Q: The target is a RidA family protein from Catenulispora, and the binder is a minibinder of 91 residues. These are the two chains at the outset.
Target sequence: MNDDNLTLLNPPGLHPTSGYAHVTIAPAGRTAHLAGLCPLDADEKVVSPDLFAQIDQLVANGLTILRAAGARPEDVVRSVIYVVSDQSTTLAAAWEHLMASALAPALRTASTLLGVAALGYGGQLVEVDLTAALAE
Starting binder sequence: GETDYFAAQFEYKGERYILLLTANYEKNEKGEPIVESAQARVYKINPDGRLVLVADMEYPLSNEDLAILLENHDKELLKKIGEEVLEEVEQ

Computed backbone of the complex, before any changes:
């Protein structure tokens, strides 16, 4: 059970979600805004041409950055997931992988999943933008 | 050729898993997929969310199954594939 400071709303009459919430309301307080999580190793290189391997590295990086910010995945109030693809099946695969990972609690709140033409690093197939509410 | 990705979570013998399936293929002139290769990776999902790789093998994906996966994101088919892979490594 995650922190009770977040309010998750799923109004009746809307589609059921795939693990995210239609609305997340955070209390007043400090907010951690993470730079886009990228599948880079310590040498700033994209770790693999494979989407799933990139997601594995992205998850590890995200856990490290959240911890440094004093946040848990459960504290994430908003996520945006970018995948280099025009195929909804590939977007779904990325979502499923993230929802099976240690970042899954970050995806229980408001989320957006997008296909894009390109991301900033050569060979990069995935990027995740997270915003977290910090407890004080 | 083209590369596409499919994934589905499933339960098997009381544990949680995710199948990650990568398919490399070409399309013929009619737009029908012709499989070149496929790799199946299965991870066990620990209660703390850590993923532990338990199988990683070339999977003999048929053209018909790839067509289904490309059309409708058939999670039941993916679950069956994941179960087959787990059975192979347990033998």
């Amino acid at each position: 059970m995650n922190d009770d400071n977040l309010t998750l709303l799923n109004p009746p009459g809307l589609h059921p979600t795939s693990g995210y919430a239609h609305v997340t309301i955070a209390p007043a307080g400090r907010t951690a805004h993470l730079a886009g999580l990228c599948p880079l190793d310590a040498d700033e290189k994209v770790v693999s041409p494979d989407l799933f391997a990139q997601i594995d590295q992205l998850v590890a990086n995200g856990l490290t950055i959240l911890r440094a910010a004093g946040a848990r995945p459960e504290d994430v109030v908003r996520s945006v997931i970018y995948v280099v693809s025009d195929q909804s099946t590939t977007l779904a695969a990325a979502w499923e992988h993230l929802m099976a990972s240690a970042l899954a609690p970050a995806l229980r709140t408001a989320s957006t999943l997008l296909g894009v033409a390109a991301l900033g690093y050569g060979g990069q197939l995935v990027e995740v933008d997270l915003t977290a509410a910090l407890a004080e | 050729g083209e590369t596409d990705y499919f994934a589905a979570q499933f339960e098997y013998k009381g544990e949680r898993y995710i199948l990650l399936l990568t398919a490399n293929y070409e399309k013929n002139e009619k737009g029908e997929p012709i499989v070149e290769s496929a790799q199946a990776r299965v991870y066990k999902i620990n209660p703390d969310g850590r993923l532990v790789l338990v199988a990683d093998m070339e999977y003999p994906l048929s053209n018909e199954d790839l067509a289904i996966l490309l059309e409708n994101h058939d999670k039941e088919l993916l679950k069956k594939i994941g179960e087959e892979v787990l059975e192979e490594v347990e033998q």
How does the starting design sit on the target?

A: It lays a sheet of four strands, plus a loop and a helix, against the target's helices and nearby loops. On strand 1, binder Y5 and A7 rest against target F52, F6 against T89, and Q9 against A100, while D4 hydrogen-bonds to T90. On strand 2, I18 meets E96 and A100, and L20 meets F52 and H97. Strand 3 offers R41, which forms a salt bridge with D50, and I45, which touches A100. On strand 4, G49 shares a backbone-to-backbone hydrogen bond with A102, and L51 covers A100. Beyond the sheet, H73 sits by T89 and A92, and K75 pairs with E96. All of this is computed: nobody has measured binding here, and both the structures and the effects described come from a structure prediction model.

Q: The first trial is L21I, on strand 2 of the binder. What does this replacement do?

A: The modelled interface deteriorates, so the starting design remains the working design. Leucine 21 only grazes target F52, and the model cannot place the isoleucine variant with confidence. The two side chains are equally greasy and equal in size, so the contacts don't explain the loss; the changed shape may matter.

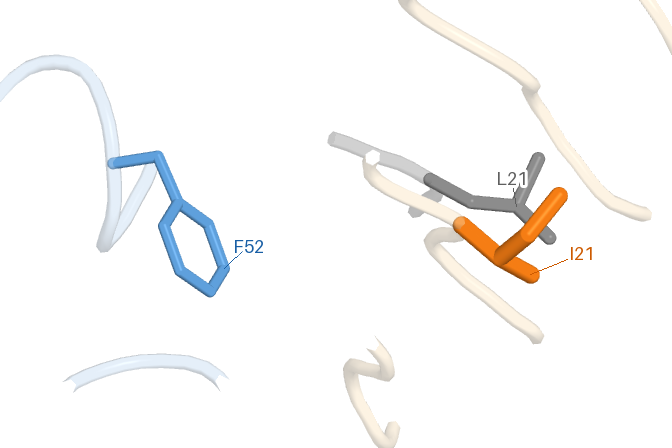
Close-up of L21I with target residue F52; the old side chain is gray, the new one orange and the target blue. In every panel, a dashed line is a polar contact in that particular model; the discussion ignores those that don't recur across predictions.

Q: At the same position, what about L21V?

A: It scores below the working design, which again stays unchanged. Valine is smaller than the leucine that brushes F52, and once more the variant has no reliable placement. Losing some greasy bulk is a possible reason, though the poorly defined pose leaves it open.

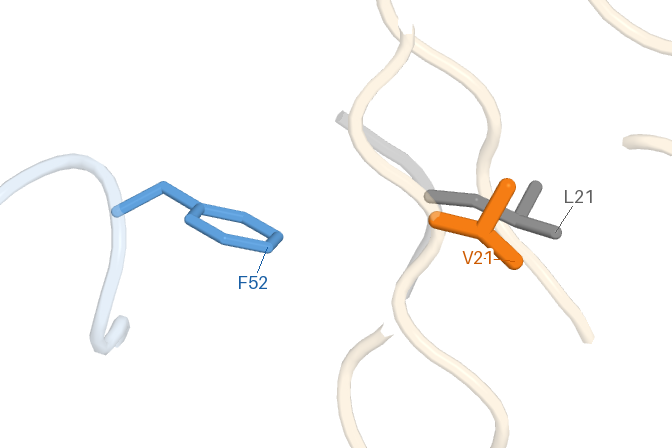
Close-up of L21V with target residue F52.

Q: Next comes L70Q, on helix 1. How does it fare?

A: It is predicted to bind more tightly, and Q70 enters the working design. The local contacts say little about why: leucine and glutamine alike merely skim target T89, and elsewhere D4 loses its hydrogen bond to T90. Perhaps a polar side chain simply suits a spot with so little greasy contact.

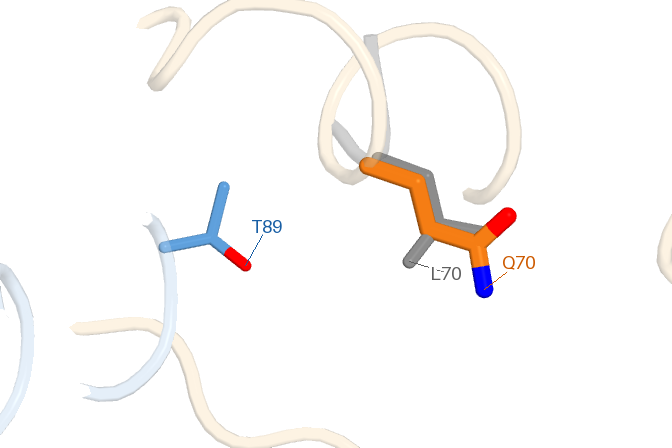
Close-up of L70Q with target residue T89.

Q: With Q70 in place, the trial turns to strand 1: Q9R. What changes?

A: The modelled interface improves, and R9 is carried forward. Glutamine 9 touches only target A100. Arginine keeps that contact, adds M99, and forms a salt bridge with E96, which the binder's backbone at position 9 also hydrogen-bonds. The likely reason is charge, a positive side chain meeting a negative one. The gain comes even though R41 no longer rests against F52.

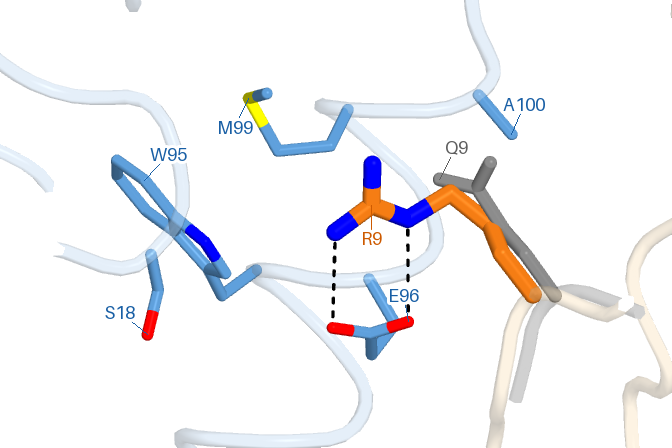
Close-up of Q9R with target residues S18, W95, E96, M99 and A100.

Q: What if that arginine gives way to a large aromatic, R9W?

A: This replacement is predicted to impair binding severely, so R9 stays. Tryptophan just skims E96: the salt bridge, the backbone hydrogen bond and the contacts with M99 and A100 all disappear. Farther off, G49 loses its backbone bond to A102. Tryptophan has no charge to offer E96, which probably accounts for part of the damage.

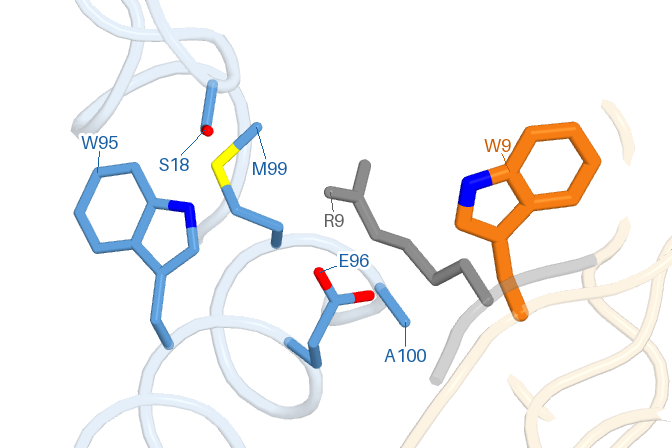
Close-up of R9W with target residues S18, W95, E96, M99 and A100.

Q: Now Y5T, near the start of strand 1?

A: The modelled interaction gets much weaker, and Y5 is kept. In the working design, the tyrosine rests against target D50, L51 and F52, and its side chain hydrogen-bonds to the backbone of L51. Threonine, much smaller and without a ring, gets no trustworthy placement. It probably cannot cover the same surface.

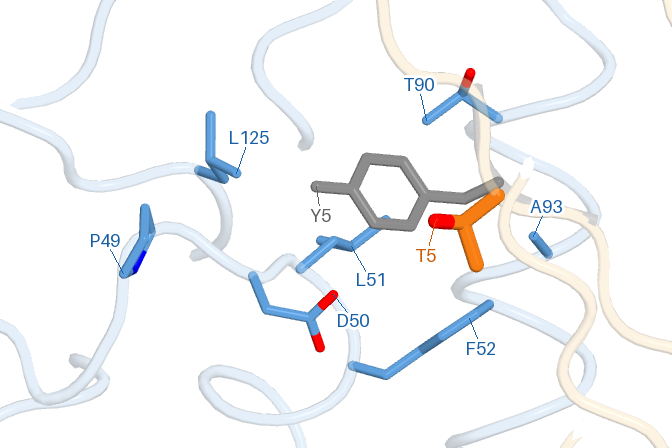
Close-up of Y5T, laid onto the earlier design's pose, with target residues P49, D50, L51, F52, T90, A93 and L125.

Q: Two residues along the strand, what does A7M do?

A: It scores far below the working design, which keeps A7. The alanine sits against target F52 and A93, whereas the model finds no dependable position for the methionine variant. Methionine is greasy too, so size is the likelier problem: the longer side chain may not fit.

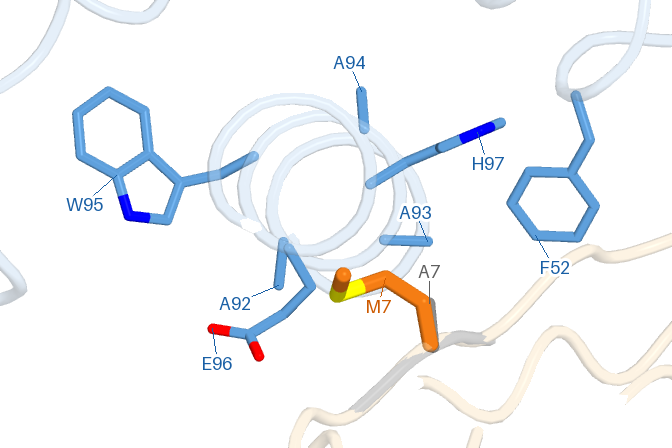
Close-up of A7M, laid onto the earlier design's pose, with target residues F52, A92, A93, A94, W95, E96 and H97.

Q: On strand 4, what follows from G49D?

A: The modelled interface deteriorates sharply, and G49 remains. The backbone-to-backbone hydrogen bond with target A102 is gone, leaving D49 in slight contact with A100. H73 picks up new contacts with S88 and T89, but they don't make up for it. Glycine has no side chain, so the bulk or charge of aspartate is a plausible cause.

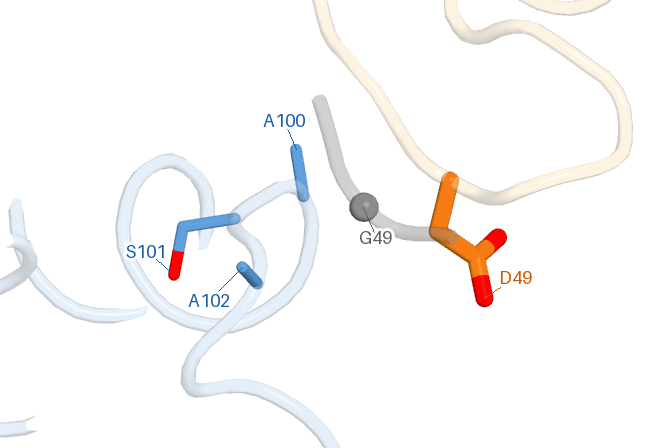
Close-up of G49D with target residues A100, S101 and A102.

Q: Back on strand 1, how does F6W turn out?

A: It is predicted to bind far more weakly, so F6 stays. Phenylalanine rests firmly on target T89; tryptophan makes only faint contact with F52, T89 and A93. I18 also loses E96, while H73 gains A93. Both side chains are aromatic, so tryptophan's extra size is the likelier trouble.

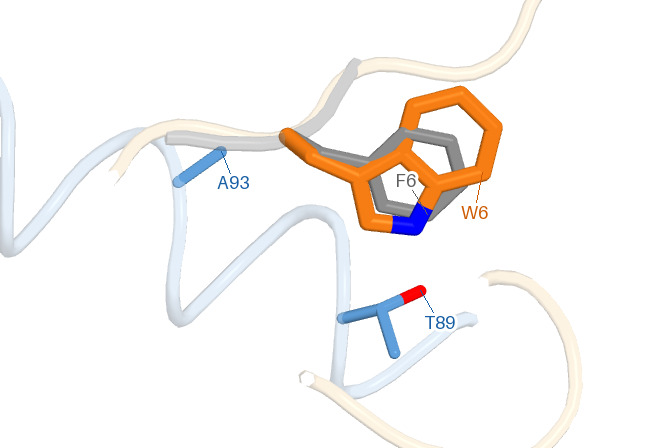
Close-up of F6W with target residues T89 and A93.

Q: Position 7 again, this time A7Y?

A: The modelled interaction gets much weaker, and the alanine is retained. Its contacts with F52 and A93 are replaced by a pose too uncertain to read. Tyrosine brings a bulky ring to a place held by a very small side chain, which may be more than the space allows.

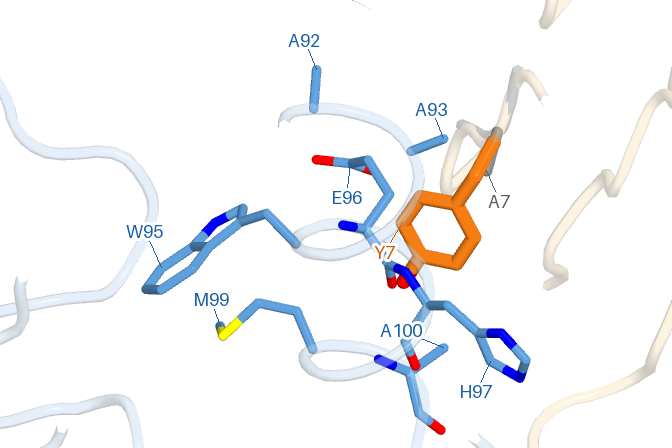
Close-up of A7Y, laid onto the earlier design's pose, with target residues A92, A93, W95, E96, H97, M99 and A100.

Q: What about L20E, on strand 2?

A: This one scores far below the working design, where L20 stays. Leucine covers target F52 and H97, but the glutamate variant has no well-defined placement. A negative charge is a poor match for the greasy ring of F52, which is probably a large part of the loss.

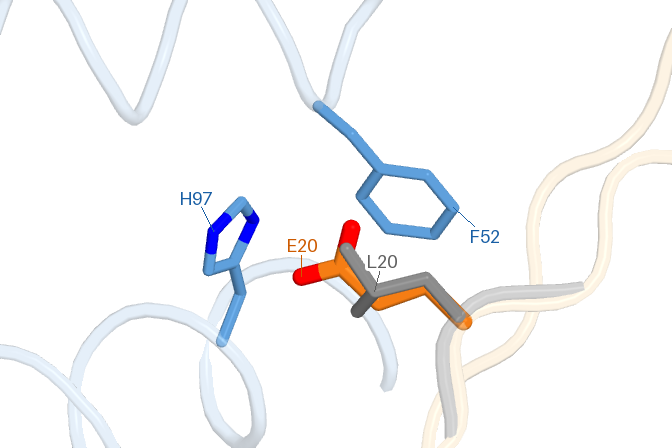
Close-up of L20E, laid onto the earlier design's pose, with target residues F52 and H97.

Q: Helix 2 carries K75. What is the effect of K75I?

A: The replacement is predicted to impair binding badly, and K75 is kept. Lysine forms a salt bridge with target E96; isoleucine finds no lasting contact with the target at all. An uncharged side chain cannot pair with E96, the simplest reading of the result.

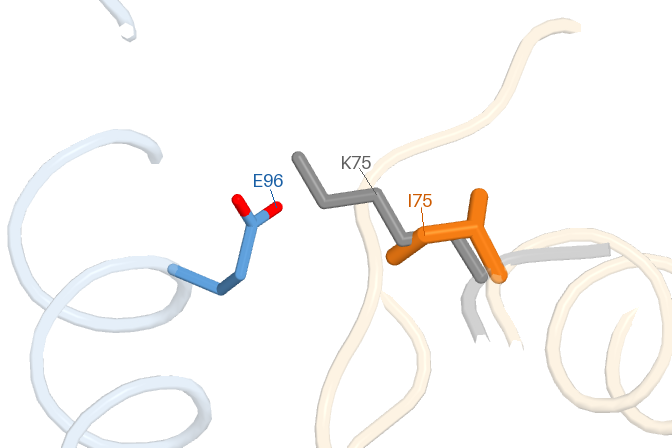
Close-up of K75I with target residue E96.

Q: Position 9 comes up once more, with R9F. Does it behave like the tryptophan?

A: In outcome, yes: the modelled interface deteriorates greatly, and R9 holds its place. The contacts differ, though. Phenylalanine still rests against E96, M99 and A100, but without the salt bridge or the backbone hydrogen bond. I18 loses H97, I45 loses A100, and G49 loses its bond to A102. Touching the same residues is evidently not enough, and the missing charge is a likely reason.

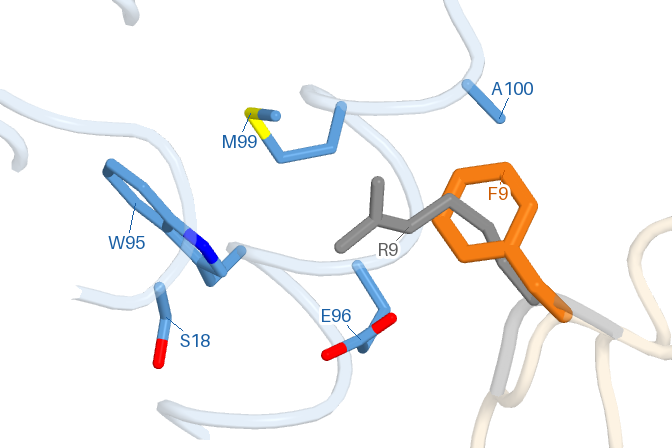
Close-up of R9F with target residues S18, W95, E96, M99 and A100.

Q: And A7F?

A: It is predicted to bind much more weakly, so A7 survives again. As with methionine and tyrosine, the model has no firm placement for the variant, and the alanine's contacts with F52 and A93 can't be counted on. Excess size remains the explanation that fits.

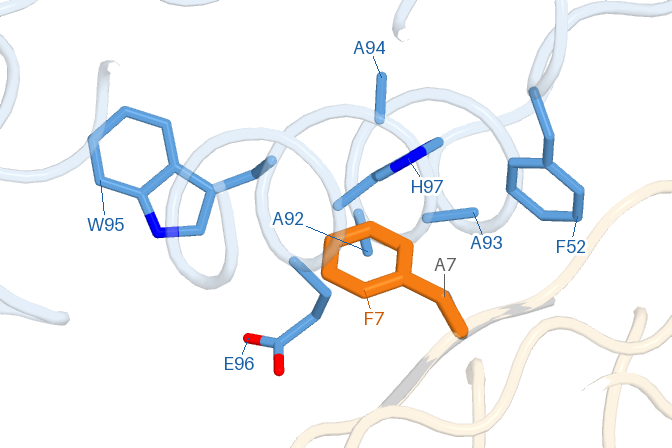
Close-up of A7F, laid onto the earlier design's pose, with target residues F52, A92, A93, A94, W95, E96 and H97.

Q: Would a charged side chain there, A7R, be any different?

A: No, the modelled interaction gets much weaker here too, and A7 stays. Target E96 is nearby, yet the predicted pose is too unsure to credit arginine with any pairing. Greasy, aromatic and charged replacements have now all failed at this position, and what they share is being larger than alanine.

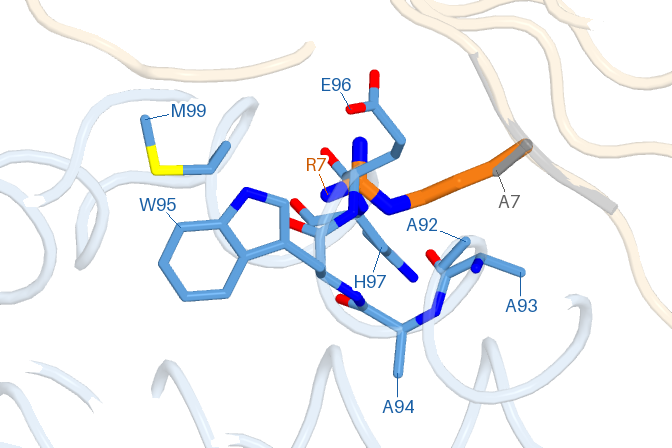
Close-up of A7R, laid onto the earlier design's pose, with target residues A92, A93, A94, W95, E96, H97 and M99.

Q: What happens if helix 1 gets its leucine back, Q70L?

A: The design scores far below the working one, so Q70 remains. Both side chains only brush T89. D4 regains its hydrogen bond to T90, but Y5 loses its bond to the backbone of L51, and G49 its bond to A102. Those losses may contribute, though the contacts at position 70 itself don't explain so large an effect. Glutamine is favored in both directions of this exchange.

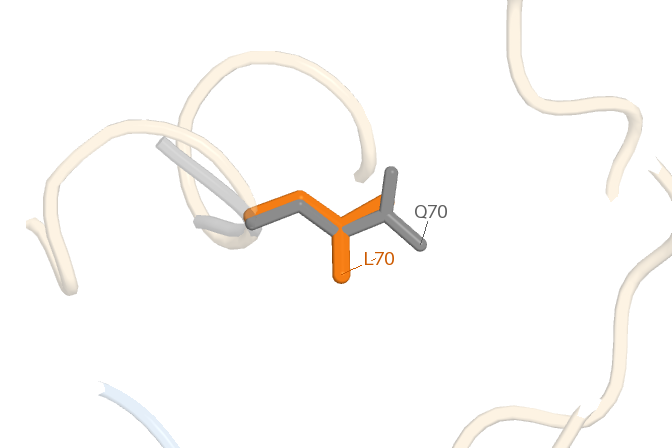
Close-up of Q70L, with no target residue near enough to be drawn.

Q: On strand 3, what does Y43K do?

A: The modelled interface improves, and K43 joins the working design. Tyrosine 43 has no stable contact with the target, whereas lysine forms a salt bridge with D56. Opposite charges are the probable source of the gain. L51 also reaches S101, while Y5 gives up its hydrogen bond to the backbone of L51.

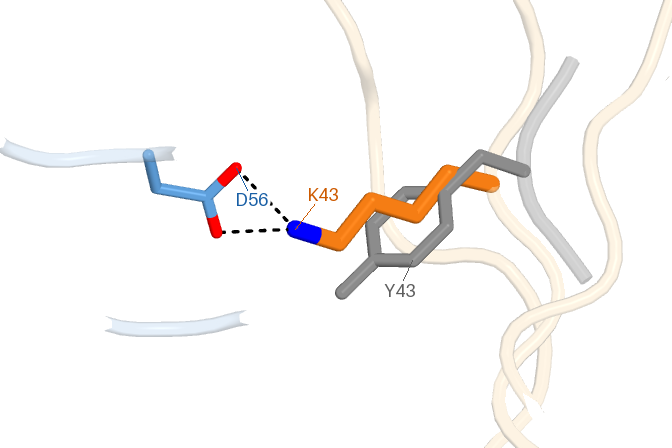
Close-up of Y43K with target residue D56.

Q: With K43 included, how does L20I compare?

A: It is predicted to bind more weakly, and L20 stays. Isoleucine still rests against F52 but loses H97. Around it, Y5 gains T90 and K43 gains H97, while Y5 loses L51, A7 loses F52 and L51 loses S101. Size and greasiness are unchanged, so side-chain shape may be what counts.

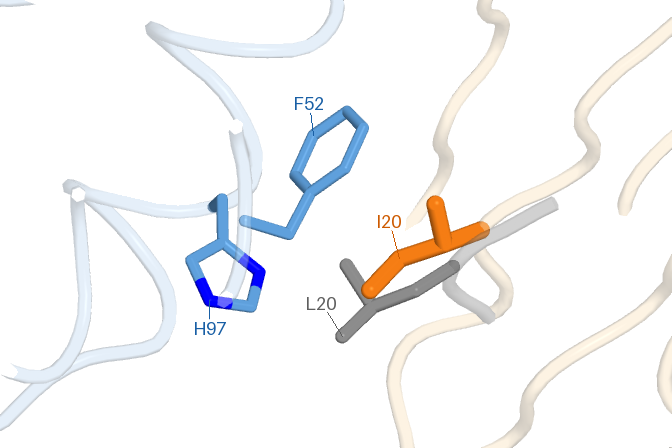
Close-up of L20I with target residues F52 and H97.

Q: And H73F, in the loop before helix 2?

A: The prediction is essentially level with the working design, so H73 is left in place. Histidine and phenylalanine both rest against target A92 and E96, which fits the small difference. Y5 recovers its hydrogen bond to the backbone of L51, while K75 loses its salt bridge with E96.

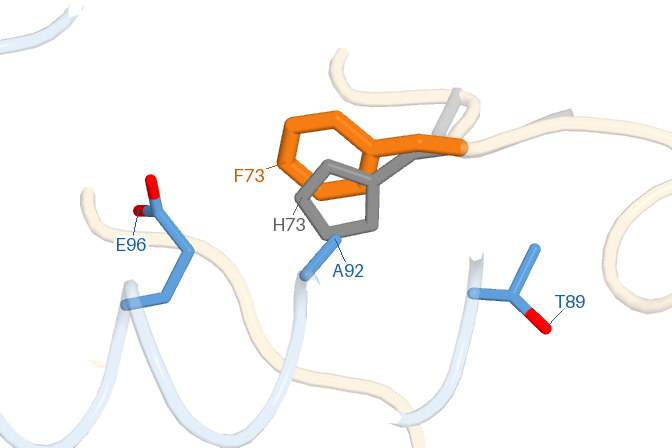
Close-up of H73F with target residues T89, A92 and E96.

Q: Where does that leave the working design?

A: The best design overall is the one carrying L70Q, Q9R and Y43K, and it is predicted to bind far more tightly than the starting design. R9 and K75 both pair with target E96, K43 with D56 and R41 with D50, around a greasy center formed by Y5, F6, A7, I18, L20, I45 and L51.
Final binder sequence: GETDYFAARFEYKGERYILLLTANYEKNEKGEPIVESAQARVKKINPDGRLVLVADMEYPLSNEDLAILQENHDKELLKKIGEEVLEEVEQ

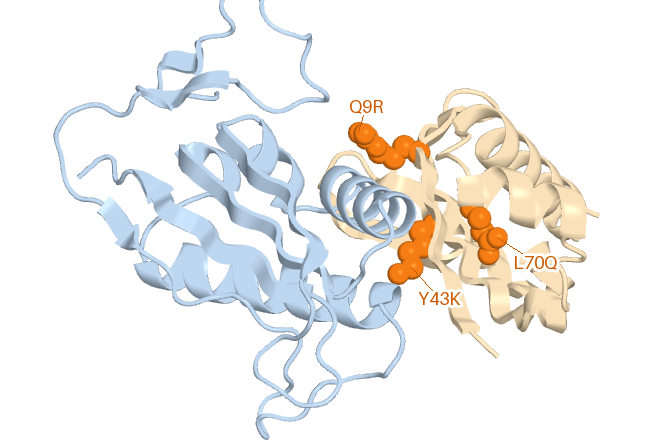
The whole final complex, with the target pale blue, the binder pale orange and the side chains that differ from the start shown as orange spheres.

Q: What, then, does this target want from a binder?

A: The predictions favor positive charge opposite the target's acidic residues. Arginine at position 9 outdoes glutamine, tryptophan and phenylalanine beside E96, and lysine at 43 outdoes tyrosine near D56. Lysine at 75 is far better than isoleucine, but H73F loses that salt bridge at little cost, so its own worth is less certain.

Around F52, T89 and A93, the predictions favor a close greasy fit: tyrosine rather than threonine at 5, phenylalanine rather than tryptophan at 6, and leucine at 20, where isoleucine is worse and glutamate much worse. Position 7 should stay small, since all four larger side chains fail badly. Glycine at 49 is best left alone, as aspartate costs the backbone bond to A102.

Some preferences come without a clear cause. Leucine beats isoleucine and valine at 21, and glutamine beats leucine at 70, though neither position does more than graze the target. At 73, histidine and phenylalanine look interchangeable. The things to avoid are bulk at 7 and 49, a negative charge at 20, and uncharged side chains at 9.